Researcher: The target is urease accessory protein UreE from Bacillales, with this sequence: MICNQIAGNVFEDGLANENEELRGFETVEVTWDECAKRILRKKTNRGREIGISLPMQPQTSLRHGDILTREEEGTVVISLQPCDVFVVFSETTKELGLIAYEFGNRHLPLEVTDSGEIVLLIDDPTEVLLNKLHVHYETQCRRFQPIPKGGGHHHHDHDHNHDHEHNHGHIDQNLMGSKQ

The starting minibinder is: PSPEERRENRRELRADLRLLRQMRRNMRANGMGGRERLREYRGLLRELQQEYIDEGKLTPEEVRELVREVFSEQ

Predicted starting complex, target first:
């Protein structure tokens, strides 16, 4: 079975609530880094094989509760797997902005929640920076939904094809440590 | 990646390419316009190839070889 669009979301469409979560649905487990991919091959929790091929435009990411199929073929729903994260509690909007800038400038995946929390993947360099910034944070296991990478094309692909000397080495080291 | 990981990465890309090939056939059956279908398909193919290269799973040459392999199958 091949899905080429998201048909809705069970929480937004009133098909499920927070207390029941995805109980009773056929689900496809995805990780946070899979949510931006255009092509995924998965098996549901009932053993059904499903191919996902989302359009290049608009570049939407999969969300927890997204509906891949509707009633005639059964309802199949995305289940986003939790992962270990730092949750940063900013005291002011200015502090929030500074923290988002610092980690964004390092090309690290970052989520900003509706309650003003900053969520980051756990790694040692990230913790060192959080401590240097003197911010309050804790570790949690939760669903991570980072801000999508910019919607434009990537200049680096064009530069790679020209045999051009570039400072990729310095950036790549940071990107490999943190980037999805 | 280890030799075992590279073999697994090749198998995974081959399966992804076959999925994309099946999707191309479905687009034709659904009457999508020829130019728009071709642009969408080429975009998806490019994105898939770049994913394996950027993640360090396969070299660009390996990726090109597998693309030729899958799209020459009957």
């Amino acid at each position: 079975m091949i899905c080429n669009q998201i048909a809705g979301n069970v929480f937004e469409d009133g098909l499920a609530n927070e207390n029941e979560e995805l109980r009773g649905f056929e689900t496809v487990e995805v990780t946070w880094d899979e949510c931006a991919k255009r092509i995924l091959r998965k098996k549901t929790n009932r053993g059904r094989e499903i191919g996902i091929s989302l359009p290049m435009q608009p570049q939407t990411s999969l969300r927890h509760g997204d509906i891949l199929t509707r009633e005639e073929e059964g309802t199949v729903v995305i289940s986003l797997q939790p992962c270990d994260v730092f949750v940063v509690f900013s005291e002011t909007t200015k502090e929030l902005g500074l923290i988002a800038y610092e980690f964004g400038n390092r090309h690290l995946p970052l989520e900003v929640t509706d309650s003003g929390e900053i969520v980051l993947l756990i790694d040692d360099p990230t913790e060192v920076l959080l401590n240097k910034l003197h911010v309050h944070y804790e570790t949690q296991c939760r669903r991570f939904q980072p801000i999508p990478k910019g919607g434009g094309h990537h200049h680096h692909d064009h530069d790679h094809n020209h045999d051009h000397e570039h400072n990729h080495g310095h950036i790549d080291q940071n990107l490999m440590g943190s980037k999805q | 990646p280890s030799p075992e990981e590279r073999r697994e990465n090749r198998r995974e890309l081959r399966a992804d390419l076959r999925l994309l090939r099946q999707m191309r056939r479905n687009m034709r059956a659904n009457g999508m316009g020829g130019r728009e279908r071709l642009r969408e398909y080429r975009g998806l193919l490019r994105e898939l190839q770049q994913e394996y290269i950027d993640e360090g799973k396969l070299t660009p040459e390996e990726v090109r070889e597998l693309v030729r392999e899958v799209f020459s199958e009957q």

Modeller: All the structures and outcomes here are computed predictions, untested by experiment.

Researcher: In the binder, D16 forms a salt bridge with target R41, L19 rests against target I2, R41 and G51, and E47 touches target M56. Does D16→L + L19→F + E47→L make it stickier?

Modeller: No, it is predicted to be far less sticky, with no reliable placement on the target. Losing the salt bridge and crowding position 19 could both contribute, but this variant cannot separate them. The starting design remains the template, the best so far, on which each variant is built.

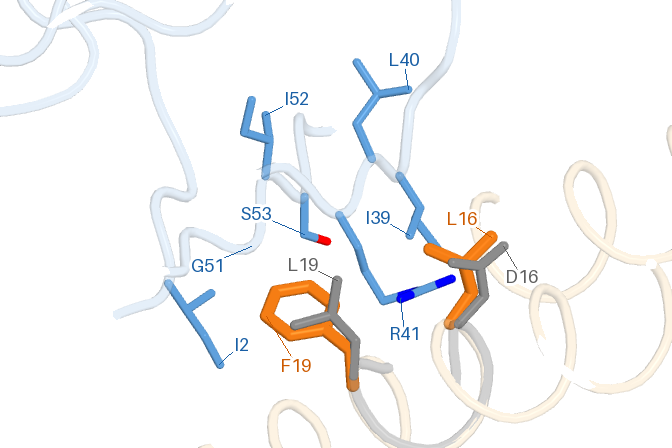
L19→F and D16→L overlaid on the template near target I2, R41 and G51, with old side chains gray, new ones orange and target residues blue. Throughout, dashed lines are the polar contacts of just the one model drawn; the text goes by what most predictions agree on, which may be fewer bonds.

Researcher: D16→E keeps the charge that pairs with target R41. Where does this variant land relative to the template?

Modeller: Far below it in the predictions, and its position on the target is uncertain. Glutamate is just one methylene longer, which suggests that this site needs aspartate's short reach as well as its charge.

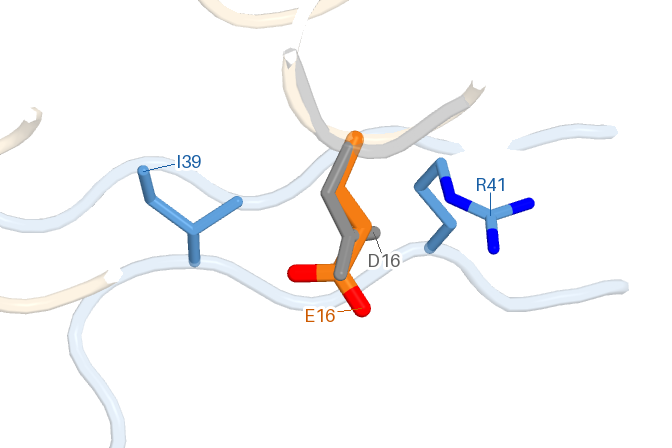
D16→E overlaid on the template beside target I39 and R41.

Researcher: Binder E51, on helix 2, makes a salt bridge with target K37. True or false: E51→Y would outperform the template in binding.

Modeller: False, it is expected to underperform badly. No dependable complex emerges. A bulky, neutral ring is probably a poor substitute for an acid beside that lysine.

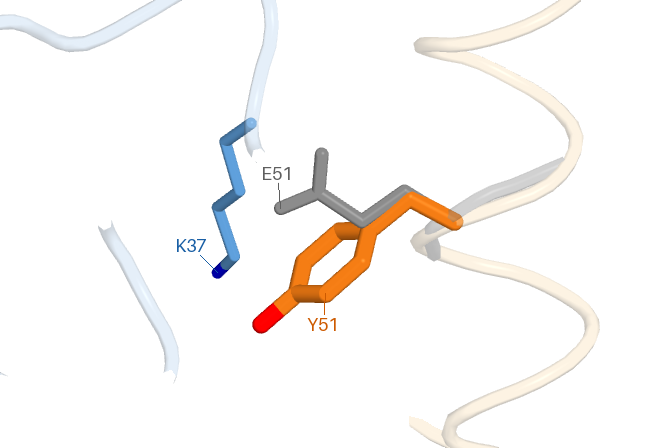
E51→Y overlaid on the template beside target K37.

Researcher: Binder E40, also on helix 2, lies against target P55 and M56 and hydrogen-bonds to the M56 backbone. Is E40→M worth pursuing for binding?

Modeller: No, it is predicted to bind worse, and its contacts are unresolved. Methionine offers similar length but no comparable polar tip, so losing the backbone hydrogen bond is the likely cost.

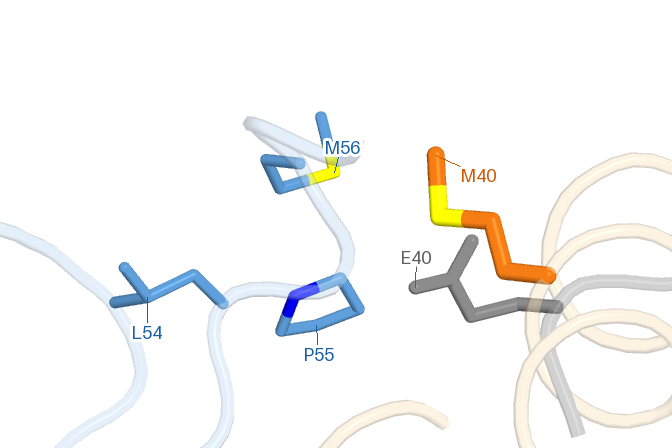
E40→M beside target L54, P55 and M56.

Researcher: Binder L44 sits against target R38 and M56, Q50 has no lasting contact, and E51 pairs with target K37. Is it true that L44→V + Q50→S + E51→Y would leave binding unaffected?

Modeller: No, modelled binding drops, leaving no trustworthy arrangement to inspect. The tyrosine is already unfavorable alone. Valine is shorter than leucine and less suited to a helix, but its share and the serine's are unknown.

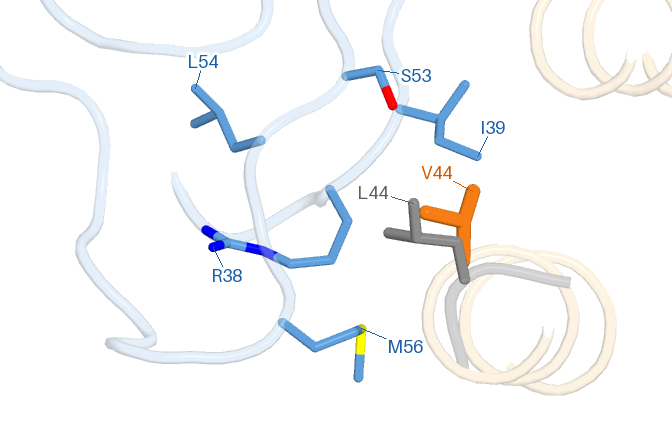
L44→V overlaid on the template near target R38, I39 and M56.

Researcher: Binder D16 pairs with target R41, Q22 touches target I2, and E40 bonds to the backbone of target M56. If we swap in D16→N + Q22→E + E40→N, does the binder hold on any differently?

Modeller: Yes, it is predicted to lose some hold, and where it sits is unclear. Asparagine removes the charge at 16 and may fall short of the target backbone from 40. Either could explain the decline.

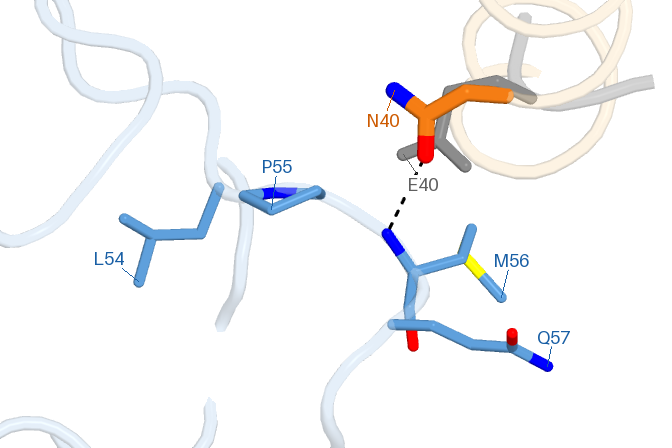
E40→N beside target P55, M56 and Q57.

Researcher: Back to binder L44, against target R38 and M56. Does L44→M make the binder stickier?

Modeller: No, less sticky by prediction, without a well-defined complex. Both side chains are hydrophobic, so shape seems to matter: leucine's branched end may fill this spot better than a flexible, unbranched chain.

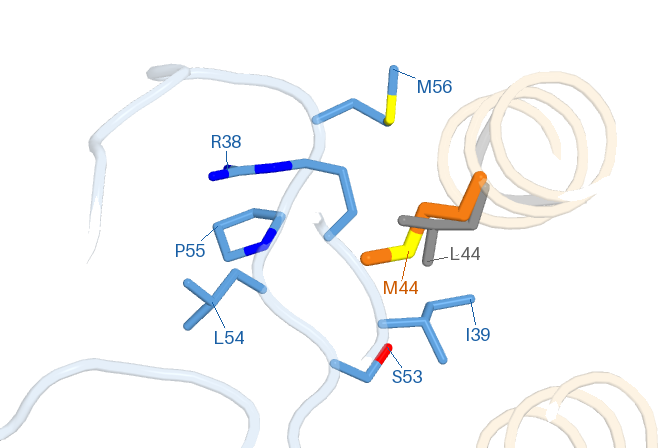
L44→M overlaid on the template near target R38, I39 and M56.

Researcher: Binder L19, on helix 1, meets I2, R41 and G51 on the target's strands. Where does L19→F alone land relative to the template?

Modeller: Below it in computed binding. The ring's contacts cannot be assigned reliably, but it may be too large to let the helix lie close against those strands.

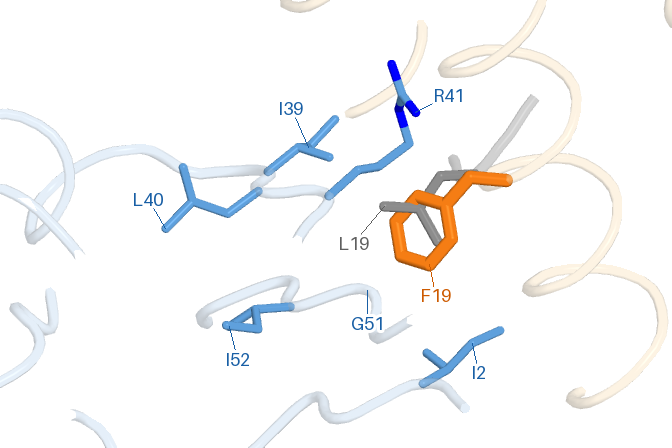
L19→F among target I2, I39, R41 and G51.

Researcher: Binder E12 engages target R41 through a salt bridge and a backbone hydrogen bond, Q22 touches target I2, and E51 pairs with target K37. True or false: E12→D + Q22→E + E51→D would outperform the template.

Modeller: False, the two are predicted to roughly tie, so the template stays. Binder D12 keeps both links to R41 and E22 still meets I2, while D51 only grazes K37. Binder D16 gains contact with target I39, but binder E55 comes near the like-charged target D33. The gains and losses may cancel.

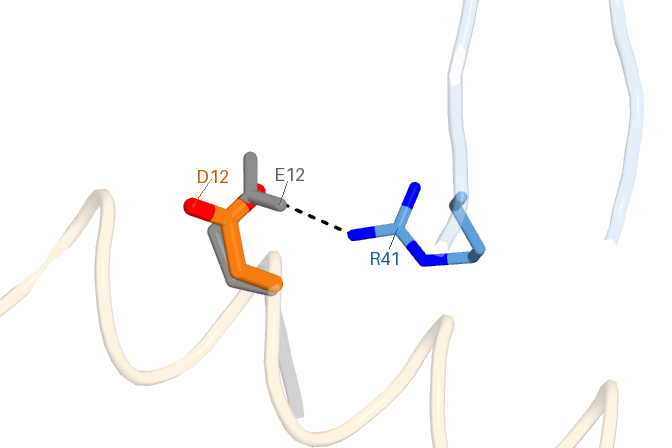
E12→D beside target R41.

Researcher: Take the same replacements at binder E12 and E51, the partners of target R41 and K37, and add one at E40, which contacts target P55 and M56. Is E12→D + E40→Q + E51→D worth pursuing?

Modeller: Yes, it is predicted to bind better, and all three replacements enter the template. Binder Q40 keeps the packing and the backbone hydrogen bond, D12 still holds R41, and D51 hardly reaches K37. The binder shifts, so its D16 meets target I39 and its E47 leaves target M56 for a salt bridge with target R38. Glutamine plausibly suits 40 because it retains glutamate's length and a polar tip, though no variant isolates it.

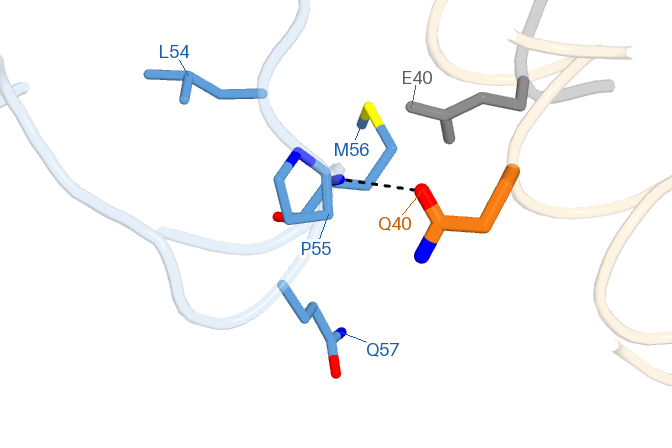
E40→Q beside target P55, M56 and Q57.

Researcher: Binder A15 lies against target R41, R39 has no consistent partner, and Q50 brushes target H156. Is it true that A15→R + R39→M + Q50→E would leave binding unaffected?

Modeller: No, predicted binding falls steeply, and the binder has no clear placement. One suspect is the arginine at 15, which puts bulk and positive charge beside target R41, but the other replacements may contribute.

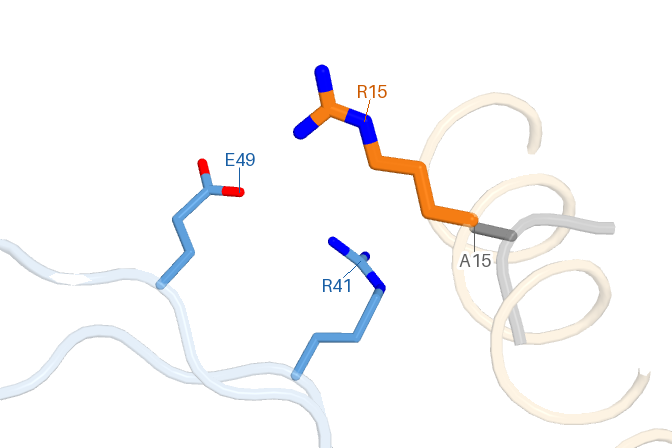
A15→R near target R41 and E49.

Researcher: Binder E47 now forms that salt bridge with target R38. If we swap in E47→L, does the binder hold on any differently?

Modeller: Yes, its modelled hold is much weaker, with no convincing bound arrangement. Leucine could lean on the arginine's carbon chain but cannot pair with its charge, so the salt bridge appears important.

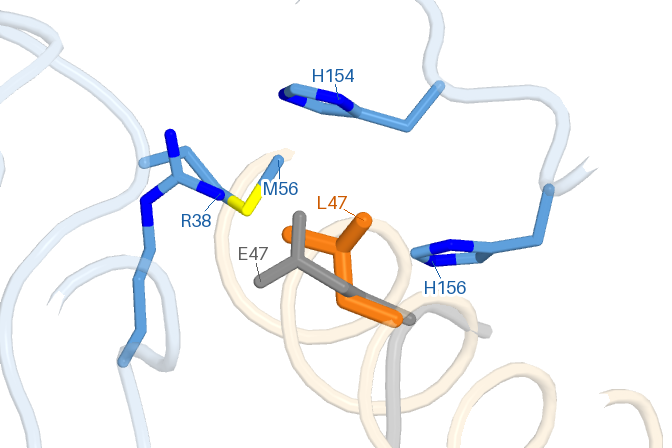
E47→L overlaid on the template near target R38 and M56.

Researcher: Binder L20 touches target I39, M23 touches target N4 and S53, and E47 pairs with target R38. Does L20→H + M23→F + E47→D make the binder stickier?

Modeller: No, it is expected to be far less sticky, and the new contacts are uncertain. Histidine brings polarity to a hydrophobic contact, phenylalanine may crowd S53, and aspartate may not reach R38. Any of them could be responsible.

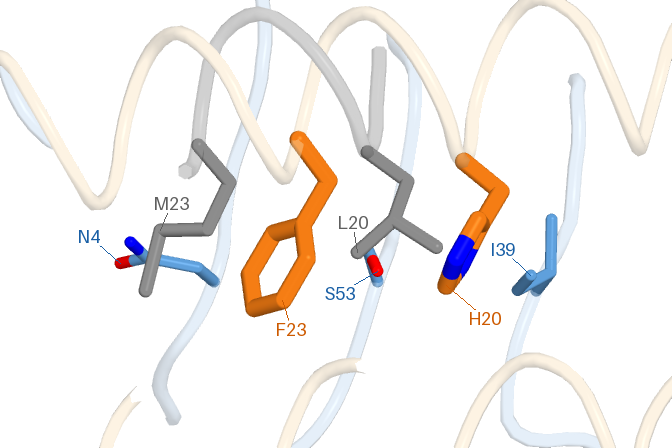
M23→F and L20→H near target N4, I39 and S53.

Researcher: Binder D51 makes only glancing contact with target K37. Where does D51→Q land relative to the template?

Modeller: Below it in the predictions, even though glutamine does rest against K37. Negative charge near this lysine may matter more than direct contact, which would also fit the earlier result with tyrosine.

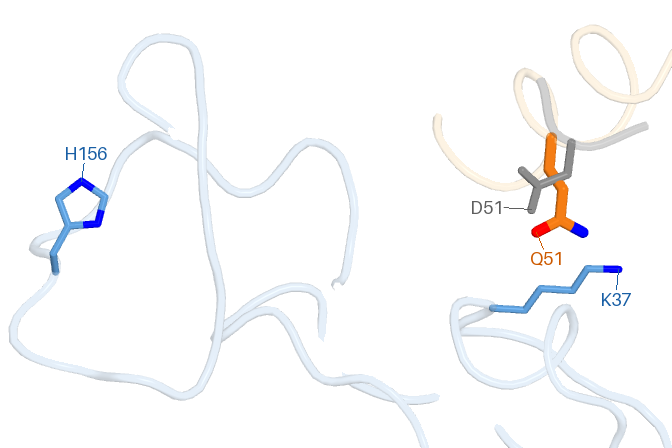
D51→Q near target K37 and H156.

Researcher: Binder Y41, on helix 2, has no persistent contact with the target. True or false: Y41→M would outperform the template.

Modeller: True, it is predicted to bind better, and M41 joins the template. The methionine has no regular target partner either, but the binder repositions. Its M23 trades target N4 for L54 and P55, and its E47 regains target M56. The effect looks indirect, perhaps through packing between the binder's helices, and the contacts do not establish the cause.

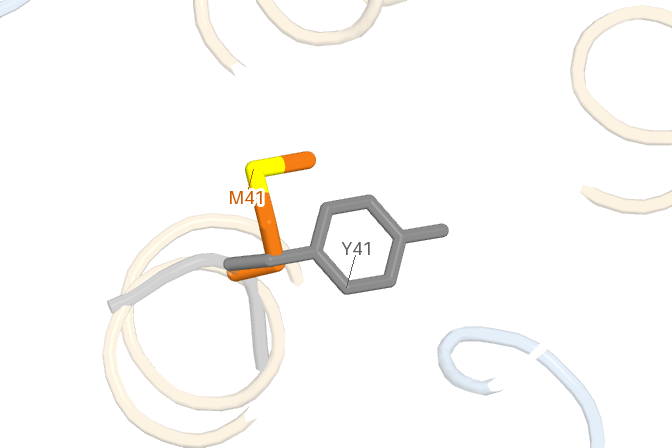
Y41→M, with the previous binder overlaid on the new pose and no target residue close enough to draw.

Researcher: Binder R28 and R42 make no stable target contacts, and G43 just skims target M56. Is R28→E + R42→L + G43→A worth pursuing for binding?

Modeller: No, computed binding is far worse. The binder moves, with L42 meeting target I171, A43 meeting target M56, and E28 still unengaged. Binder D16 and L20 also gain packing against target R41 and I39, respectively. These added contacts do not explain the loss. Removing two arginines while adding an acid might upset the binder's own charge interactions.

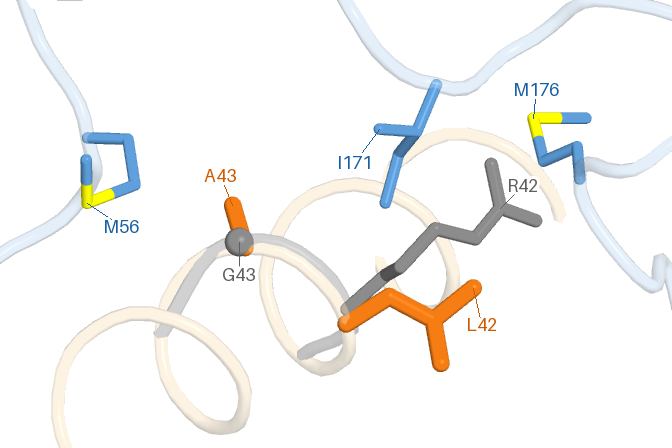
R42→L and G43→A near target M56, I171 and M176, with the previous binder overlaid on the new pose.

Researcher: On helix 1, binder M23 lies against target S53, L54 and P55, and N26 hydrogen-bonds to target N4. Is it true that M23→S + N26→Q would leave binding unaffected?

Modeller: No, predicted binding rises, and both replacements are kept. Binder S23 hydrogen-bonds to target S53, while Q26 only brushes target I2 and N4. The pose adjusts, bringing binder Q22 against target I2 and binder E47 against target R38. A small polar side chain may let the helix settle better beside S53, but the two replacements cannot be credited separately.

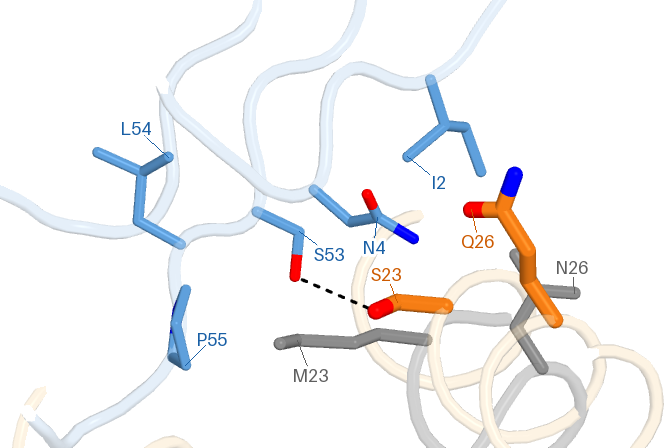
M23→S and N26→Q near target I2, N4, S53 and P55.

Researcher: Which design is best overall?

Modeller: The one carrying E12→D + M23→S + N26→Q + E40→Q + Y41→M + E51→D. It is predicted to bind far better than the start, and its interface is modelled with confidence.

Its sequence is: PSPEERRENRRDLRADLRLLRQSRRQMRANGMGGRERLRQMRGLLRELQQDYIDEGKLTPEEVRELVREVFSEQ

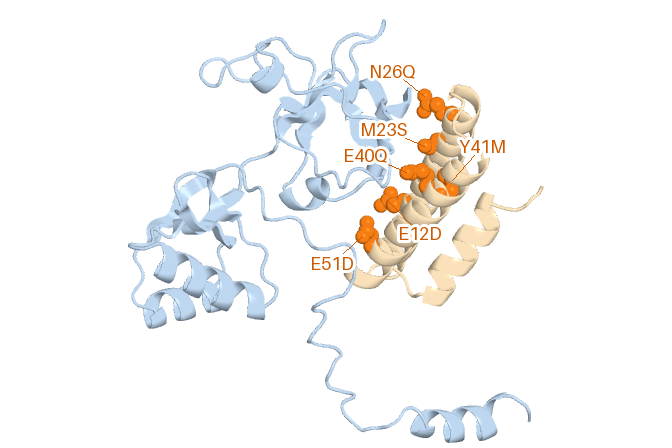
The final complex, with the target pale blue, the binder pale orange and side chains that differ from the start as orange spheres.

Researcher: What does this target want from a binder?

Modeller: The predictions favor acids facing its basic residues. Binder D12 and D16 pair with target R41, binder E47 with target R38, and binder E55 with target K37. Either acid seems acceptable at 12 and 51, whereas 16 strongly prefers aspartate.

Beside those charges, they favor closely fitting side chains: binder A15 against target R41, L19 against target I2 and G51, Q22 against target I2, and L44 against target R38 and M56. Hydrogen bonds complete the interface, from a small serine at 23 to target S53 and from a longer glutamine at 40 to the backbone of target M56, although each arrives alongside other replacements. Methionine is also preferred to tyrosine at binder position 41, apparently indirectly.

The predictions argue against lengthening the acid at 16, putting leucine at 47 or a neutral residue at 51, enlarging 19 to phenylalanine, and using methionine at 40 or 44. Arginine at 15 is suspect too, on weaker evidence. Extra contacts alone do not ensure better predicted binding, and matching charge, reach and shape seems to count for more.